# Sequence changes in a minibinder against a DUF86 domain-containing protein

The target is a DUF86 domain-containing protein from Desulfobacterales.

Target sequence: MQKELDELNKATDVLTYSYTKCAKIGVSADLSEEELESFEALTGRFARLSDIIIQKVFRYFDVLDLENSGTVRDRINRAEKKGIIESAEDFIHIRLLRNEIAHEYKSDTIYSIFESVLELTPPLLNSVEKIISYSERYLK

Starting binder sequence: GMSFRELRRRLRRVGLYRAYQRLFARAYTPPKVTEEKVYAAMRAASEGSDVSEAELREIVAAIYAQHAAFVRARRRLRRLS

Predicted structure:
Amino acid sequence: MQKELDELNKATDVLTYSYTKCAKIGVSADLSEEELESFEALTGRFARLSDIIIQKVFRYFDVLDLENSGTVRDRINRAEKKGIIESAEDFIHIRLLRNEIAHEYKSDTIYSIFESVLELTPPLLNSVEKIISYSERYLK
Amino acid sequence: GMSFRELRRRLRRVGLYRAYQRLFARAYTPPKVTEEKVYAAMRAASEGSDVSEAELREIVAAIYAQHAAFVRARRRLRRLS
């Protein structure tokens, strides 16, 4: 558990930094080379935190709760039922976006990816507090 | 409380979504914002918009609630690592 919390803290810090910077810039057709680098860092940090939360933390909770079957979608739905996330729909979209970041970059869709990441970073970050609160049930 | 999806939808309808993104970026940086400061920023950004005062107050309350939750989460997580 402590290892996952350390990983979560570091990934949250760097995503928060990139989000703060990119949210001020905003998405436009005329991003400078430096601004594009900032948005690329944002997408990587978004994907990293999303993986830590969905693939490590939620899976770990499911194992501890004896509910470790099914798909990634089932894992997300269980997290909503547990109160760890506000919206399974948002997190399903976060997972799909993470897959687009990992598998393919096409210049004609890059700006929509940046905009989606800006939209979905707040709910991703919001789950961190709920994760910490939920994890307390395993302490004793 | 208002979901992030609902908040985004309302902000877009009244033309405040971009102002919200810029404000939310500031909210992650010390010093901590107050609800009064959120209201003042959103009120200023709403000039020329036909958003009602009642809807503006609901939007501001939701923004502030989400900010406060995030600040608590960051403080707790930093203490634990």
């Amino acid at each position: 558990m402590q290892k996952e919390l350390d990983e979560l803290n570091k990934a949250t810090d760097v995503l928060t930094y990139s989000y703060t910077k990119c949210a001020k810039i905003g998405v436009s057709a005329d991003l400078s080379e430096e601004e594009l680098e900032s948005f690329e860092a944002l997408t990587g940090r978004f994907a990293r935190l999303s993986d830590i939360i969905i693939q490590k933390v939620f899976r770990y909770f499911d194992v501890l709760d004896l509910e470790n079957s099914g798909t990634v979608r089932d894992r997300i739905n269980r997290a909503e039922k547990k109160g760890i996330i506000e919206s399974a729909e948002d997190f399903i979209h976060i997972r799909l976006l993470r897959n687009e970041i990992a598998h393919e970059y096409k210049s004609d869709t890059i700006y929509s990816i940046f905009e989606s990441v800006l939209e979905l970073t707040p709910p991703l970050l919001n789950s961190v507090e709920k994760i910490i609160s939920y994890s307390e049930r395993y302490l004793k | 409380g208002m979901s992030f999806r609902e908040l985004r939808r309302r902000l877009r309808r009244v033309g405040l979504y971009r102002a919200y993104q810029r404000l939310f970026a500031r909210a992650y940086t010390p010093p901590k914002v107050t609800e009064e400061k959120v209201y003042a920023a959103m009120r200023a950004a709403s000039e020329g918009s036909d958003v009602s005062e009642a809807e503006l107050r609901e939007i501001v309350a939701a923004i502030y609630a989400q900010h406060a939750a995030f600040v608590r989460a960051r403080r707790r997580l930093r203490r634990l690592s």

All structures and all effects of mutations described here are computational predictions, not measurements.

## Trial 1

With R5D + Y17R + Q21M, predicted binding is much weaker, and the starting sequence remains the parent. Binder R5, in helix 1, forms salt bridges with target E89 and D90, which an aspartate would probably repel. Y17 and Q21, in binder helix 2, only graze the target. The variant cannot be placed reliably, so its contacts are unknown.

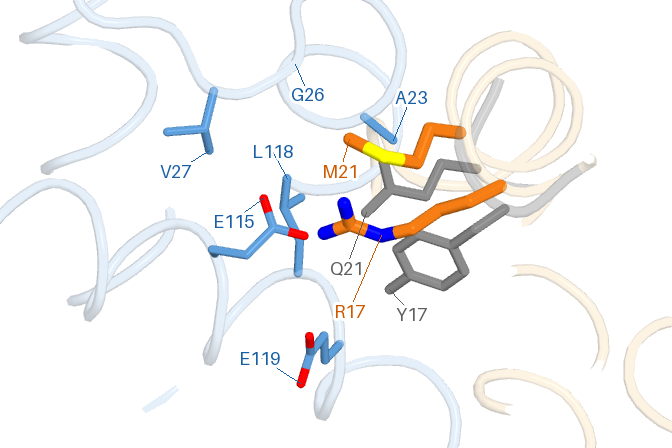
Y17R and Q21M laid onto the parent pose near target E115, L118 and E119, with old side chains gray, new ones orange and target residues blue. Only one of the repeated predictions is pictured each time, with dashes for its possible hydrogen bonds; some don't hold up in repeat predictions, and the text doesn't count them.

## Trial 2

Q21F + A25G + P30V gives a poorer predicted binder and is discarded. Binder F21 gains packing against target L118 and E119, but G25, lacking alanine's methyl group, loosens the contact with target T20. Binder R8 and R18 also lose hydrogen bonds to the target backbone. Loop position 30 has no steady contact as either residue. These losses, perhaps compounded by glycine's low helix propensity, may outweigh the new packing.

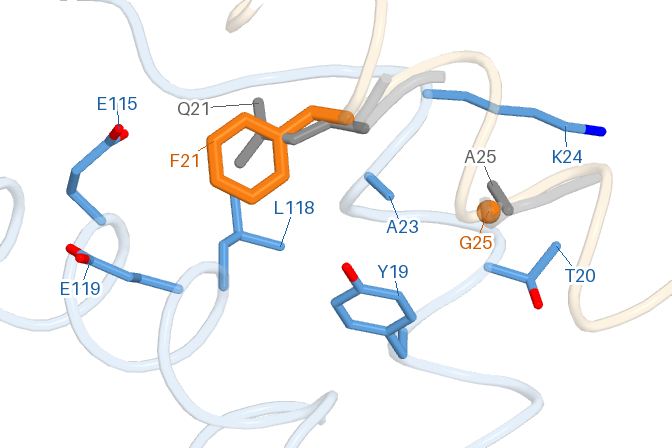
Q21F and A25G with target T20, A23, L118 and E119.

## Trial 3

R5K + R12M + L77E is expected to reduce affinity sharply and is not retained. No dependable pose emerges. Lysine preserves the charge at binder position 5, but methionine cannot reproduce the salt bridge from R12 to target E119. In binder helix 4, L77E puts a charge where leucine lies against target L8, N9 and I132. Either of the last two changes could be costly.

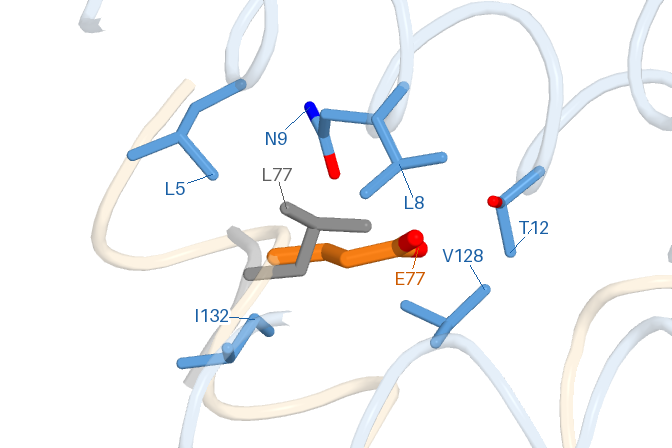
L77E superimposed on the parent pose beside target L8, N9 and I132.

## Trial 4

On introducing Q21M + F24Y + L77A, the modelled interaction gets much weaker, so the parent sequence stands. F24Y adds a hydroxyl to a binder ring resting on target Y19 and P122, while L77A removes most of the side chain that meets target L8 and I132. Hydrophobic packing may suffer, although the pose is too uncertain to show this, or any role for M21.

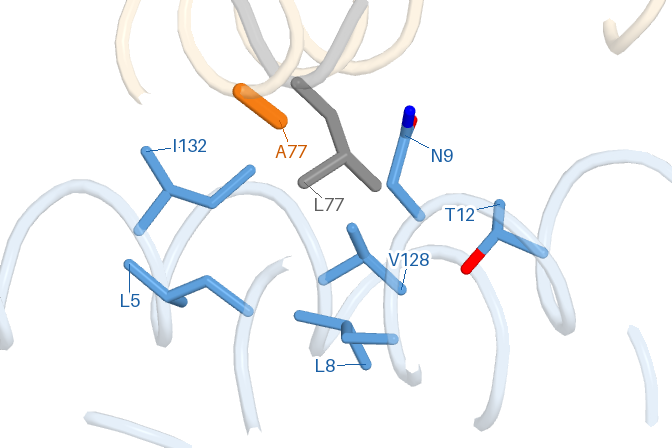
L77A with target L8, N9 and I132.

## Trial 5

R12K + P30D + A73L yields a far better predicted binder, which becomes the parent sequence. Binder K12 preserves the salt bridge to target E119, and D30 makes no steady contact. In helix 4, L73 reaches target V128 as well as E129, which alanine already touches. The added nonpolar surface plausibly helps, but its effect is not isolated.

Elsewhere, binder Y17 gains packing on target E119, binder Q21 a hydrogen bond to E115, and binder R72 a salt bridge to E129. Binder R74 loses its salt bridge to target D13, and binder L77 its packing on L8 and I132.

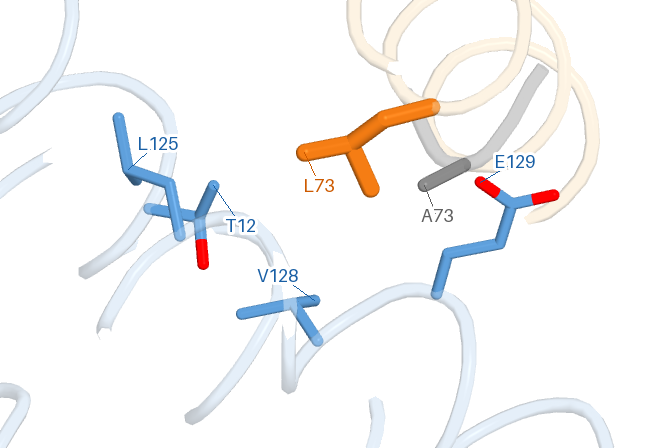
A73L with target L125, V128 and E129.

## Trial 6

Q21F alone makes predicted binding much weaker and is dropped. Binder Q21 now hydrogen-bonds to target E115, which a phenyl ring cannot do. Losing this bond or accommodating the larger ring may be the difficulty, but the model offers no trustworthy pose to distinguish them.

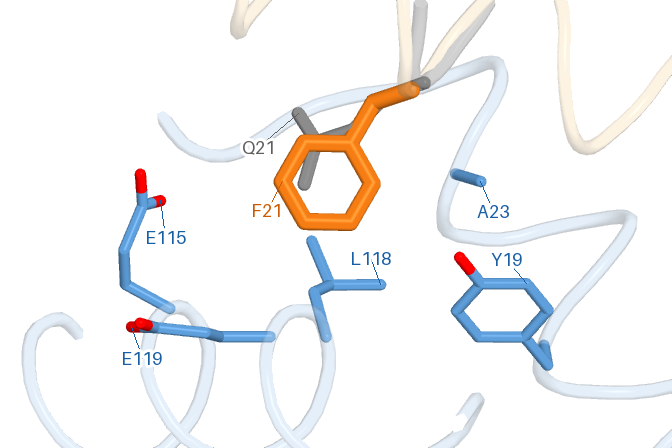
Q21F with target E115, L118 and E119.

## Trial 7

F4N + K12Q + Y28F is expected to reduce affinity greatly, leaving the parent sequence unchanged. In the parent, binder F4 covers target E86, P122, P123 and N126, binder K12 pairs with E119, and the binder's loop residue Y28 rests on T16 and T20. The variant docks differently, with N4 at target L66 and N68 and neither Q12 nor F28 in steady contact. Removing a ring and a charge together probably deprives helix 1 of its anchors.

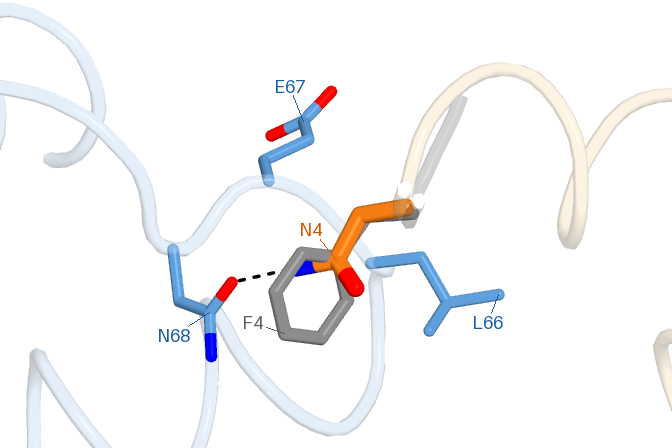
F4N near target L66 and N68, with the parent binder laid onto the variant's pose.

## Trial 8

For Q21M + Y28Q + F70H, the modelled interaction gets far weaker, and the mutations are set aside. Methionine forfeits binder Q21's hydrogen bond to target E115. The other changes make two packing residues more polar: binder Y28, on target T16 and T20, and binder F70, on target P122 and L125. With no reliable pose, their contributions remain unclear.

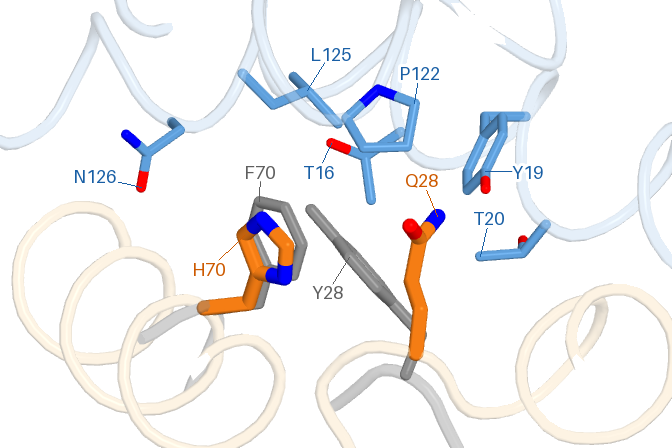
Y28Q and F70H overlaid on the parent pose near target T16, T20, P122 and L125.

## Trial 9

S3T + Q21Y + R72A produces a much poorer predicted binder and is not carried forward. Binder S3 only brushes target E86. The likelier causes are a bulky ring replacing the glutamine bonded to target E115, and the removal of binder R72's salt bridge to target E129. The variant's placement is too uncertain to confirm either.

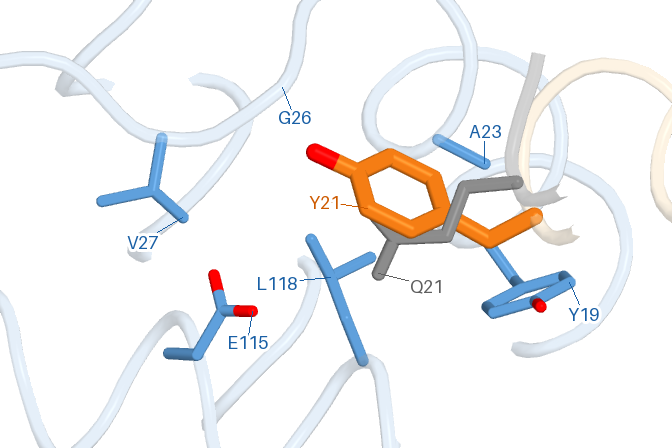
Q21Y with target Y19, E115 and L118.

## Trial 10

With F4Y + F70Y + R72N, predicted binding is far weaker, and the parent sequence is kept. Binder Y4 and Y70 hydrogen-bond to the backbone of target E119 and P122, respectively. However, Y4 gives up contacts with target E86 and N126, and neutral N72 cannot form the salt bridge to E129. Binder R8 and Q21 lose hydrogen bonds too. The new bonds, even with restored contacts from binder R74 and L77, apparently do not compensate.

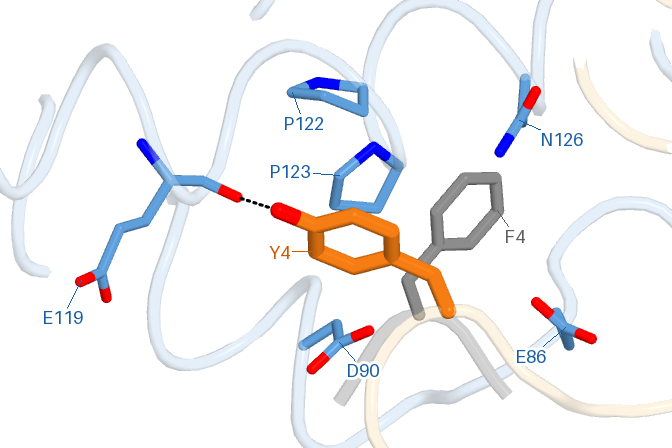
F4Y with target E86, E119, P122 and P123.

## Trial 11

Y17I is expected to enhance affinity and enters the parent sequence. Binder Y17 lies against target E119, whereas I17 has no steady contact, so the benefit appears indirect. Helix 2 may settle differently without the ring: binder Q21, R22 and F24 gain packing on target L118, K24 and L125, respectively. The gain comes despite lost polar contacts from binder R8, Q21 and R72.

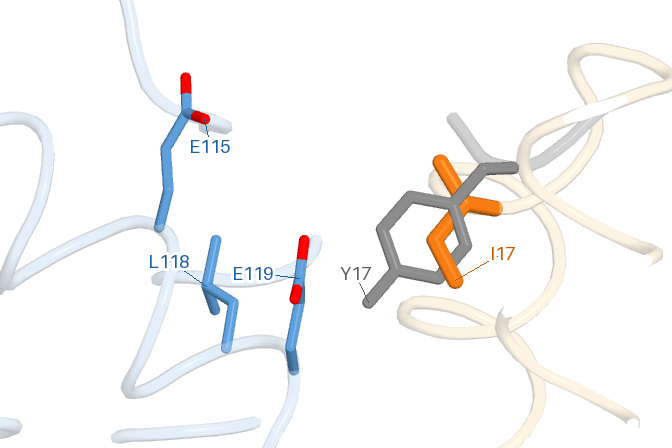
Y17I with target E115, L118 and E119.

## Trial 12

After R8H, the modelled interaction gets much weaker, and arginine is retained. Binder H8 still touches target E119 but loses the salt bridge to D90, probably because histidine is shorter and mostly uncharged. The binder also loses F4's backbone hydrogen bond to target E86, K12's salt bridge to E119 and R22's packing on K24, suggesting that R8 helps position the wider interface.

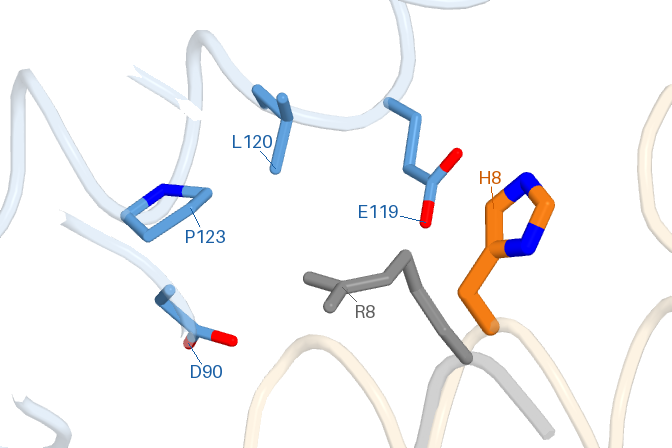
R8H with target D90 and E119.

## Trial 13

R8I + Q21E + R74W gives a far poorer predicted binder and is discarded. It removes the charges that pair binder R8 with target D90 and binder R74, by now, with target E129. It also places a carboxylate by target L118, near acidic E115 and E119. Poorer charge complementarity is a reasonable inference, although no credible pose is obtained.

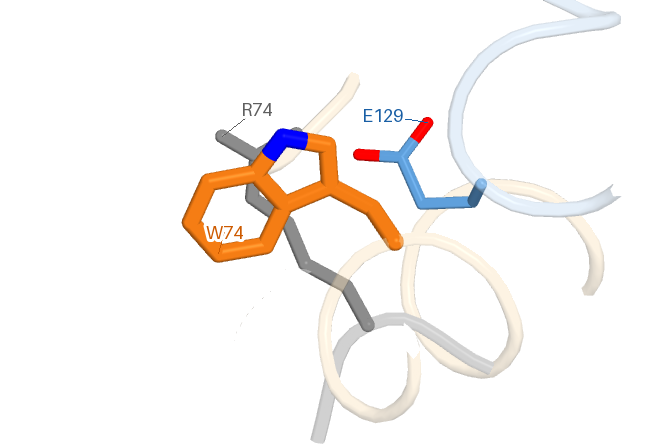
R74W laid onto the parent pose beside target E129.

## Trial 14

L73Y makes predicted binding much weaker, so leucine stays. Binder L73 lies against target E129 and K130. The variant adopts another pose, in which Y73 hydrogen-bonds to target Q55 and rests on R59. The relocation suggests that the larger ring fits poorly at the original site.

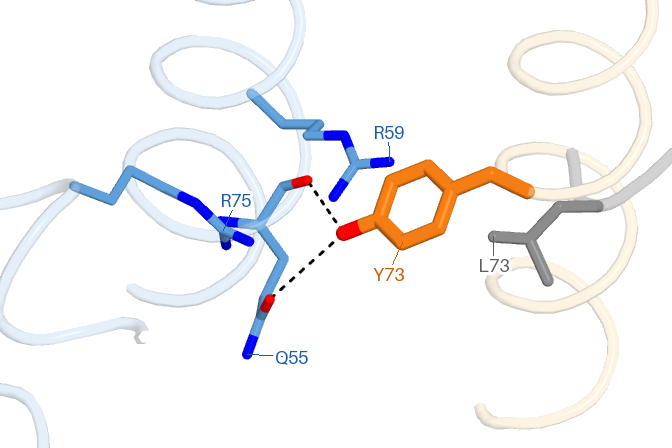
L73Y near target Q55 and R59, with the parent binder laid onto the variant's pose.

## Trial 15

Q21H + F70R + R74H gives a better predicted binder and becomes the parent sequence. Binder H21 extends the packing at this position from target L118 to Y19 and E119. Binder F70 no longer has a steady contact, whereas the long, polar R70 hydrogen-bonds to target N126. H74 replaces the salt bridge to target E129 with a hydrogen bond. Binder R18 also gains a bond to the target V27 backbone, while binder Y28 leaves T16. The new contacts at 21 and 70 could explain the gain, but no mutation is tested separately.

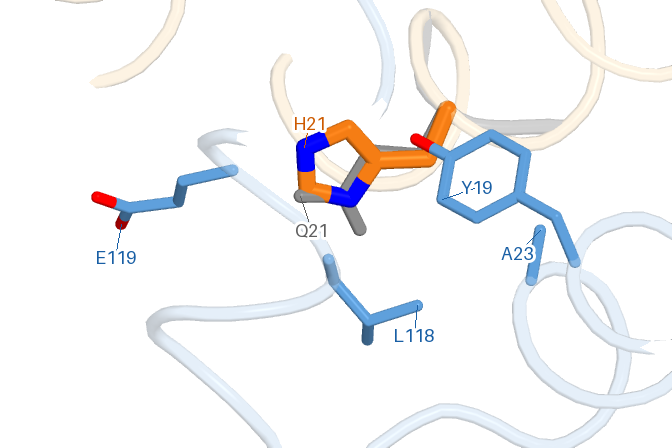
Q21H with target Y19, L118 and E119.

## Trial 16

S3T + F4Y + F24Y is expected to reduce affinity substantially and is dropped. Binder position 3 still only grazes target E86. Y4 hydrogen-bonds to the target E119 backbone but loses packing on E86 and N126. Y24 keeps its packing and adds bonds to target N126 and the P122 backbone, while binder Y28 loses its bond to the L125 backbone. The contacts do not readily explain so large a decline, though burying two hydroxyls may be costly.

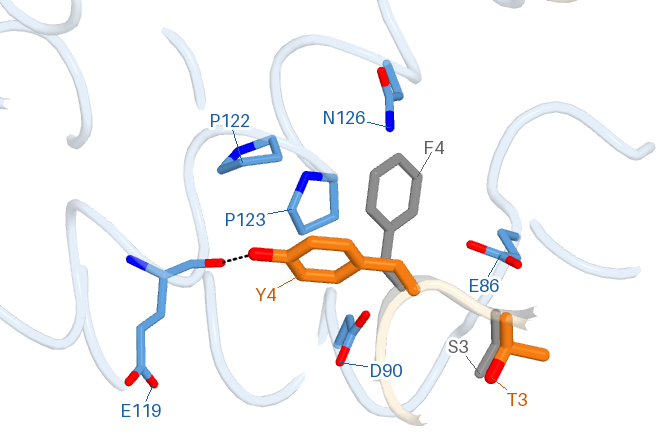
F4Y and S3T with target E86, E119, P122 and P123.

## Trial 17

With L73N, the modelled interaction gets far weaker, and the parent sequence stands. Binder L73 spans target E129, K130 and S133, and no reliable pose remains without it. Polar, less helix-favoring asparagine probably cannot reproduce its packing against the aliphatic parts of these residues.

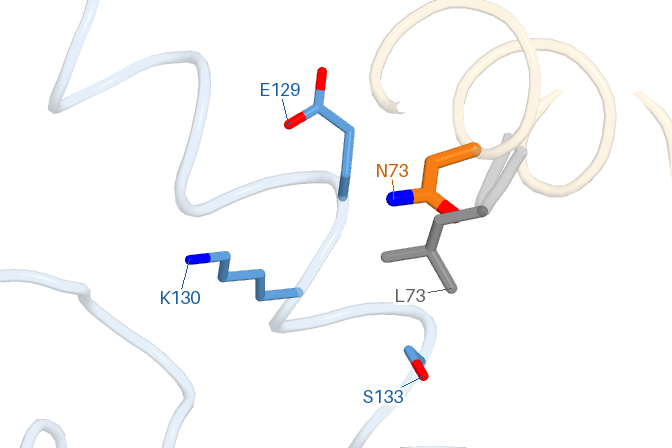
L73N with target E129, K130 and S133.

## Trial 18

R22W yields a much poorer predicted binder and is not retained. Binder R22 lies along target A23 and K24, whereas W22 meets T20 and K24. Binder R18 switches its hydrogen bond from the target V27 backbone to that of I25, and binder H21 and F24 gain contacts with target Y19. The rigid indole may displace helix 2, but the contacts alone do not account for the loss.

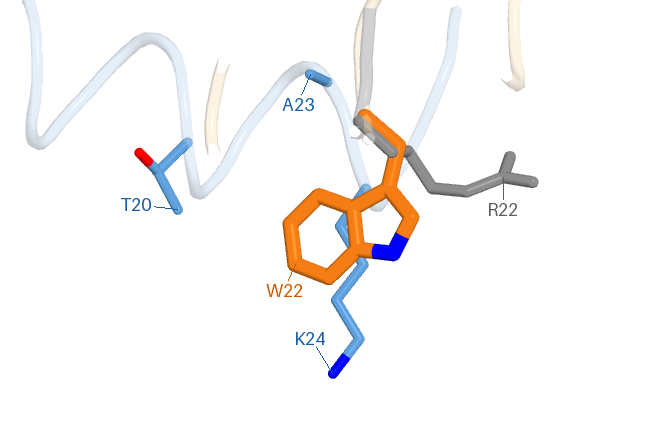
R22W with target T20, A23 and K24.

## Trial 19

For F24M + L77Q + L80D, predicted binding is much weaker, and the mutations are discarded. Binder F24 covers target P122 and L125, binder L77 rests on E129, I132 and S133, and binder L80 grazes E136. Losing the ring, making position 77 polar and placing an acid near a glutamate could each contribute. No dependable pose is available to separate them.

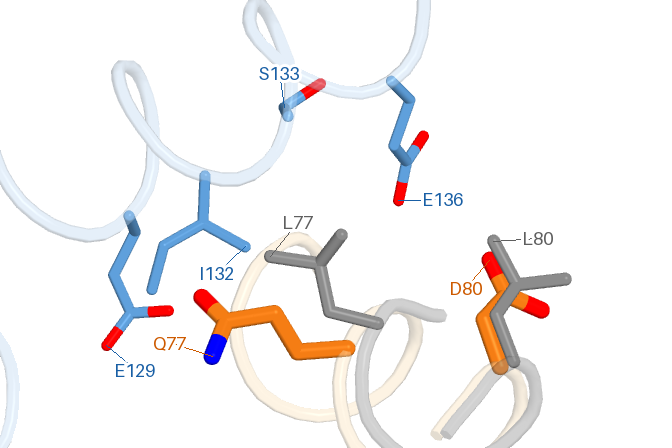
L77Q and L80D with target E129, I132, S133 and E136.

## Final design and target preferences

The best design is the parent sequence from trial 15, carrying R12K + Y17I + Q21H + P30D + F70R + A73L + R74H. Its interface is modelled with confidence, and its predicted binding is far stronger than the starting binder's.

Final binder sequence: GMSFRELRRRLKRVGLIRAYHRLFARAYTDPKVTEEKVYAAMRAASEGSDVSEAELREIVAAIYAQHAARVRLHRRLRRLS

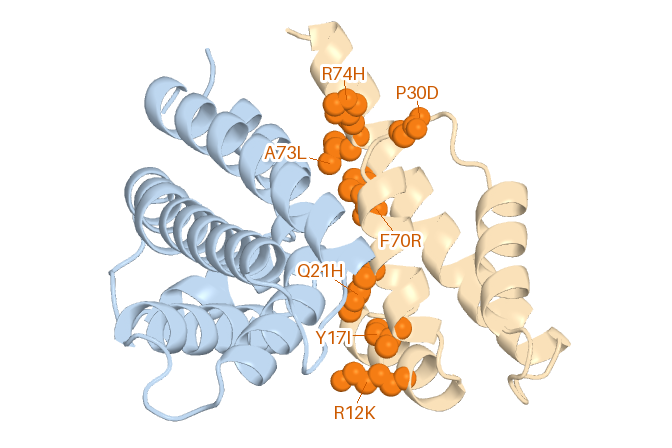
The final complex, with the target pale blue, the binder pale orange and side chains that differ from the start as orange spheres.

The predictions favor positive binder residues facing the target's acids: R5 at E89, R8 at D90, K12 at E119 and R76 at E136. They also favor nonpolar packing, with binder F4 and F24 around target P122, P123 and L125, and binder L73 and L77 along target E129 to S133. Binder H21, R22, A25 and Y28 add packing, while R18, R70 and H74 supply hydrogen bonds. Position 17 does better with isoleucine than tyrosine, despite losing direct contact.

The clearest changes to avoid, each tested alone, are histidine at binder position 8, phenylalanine at 21, tryptophan at 22, and tyrosine or asparagine at 73. Combined mutations argue less directly against tyrosine at 4 or 24 and against small or polar residues at 77. Extra hydrogen bonds do not by themselves ensure stronger predicted binding.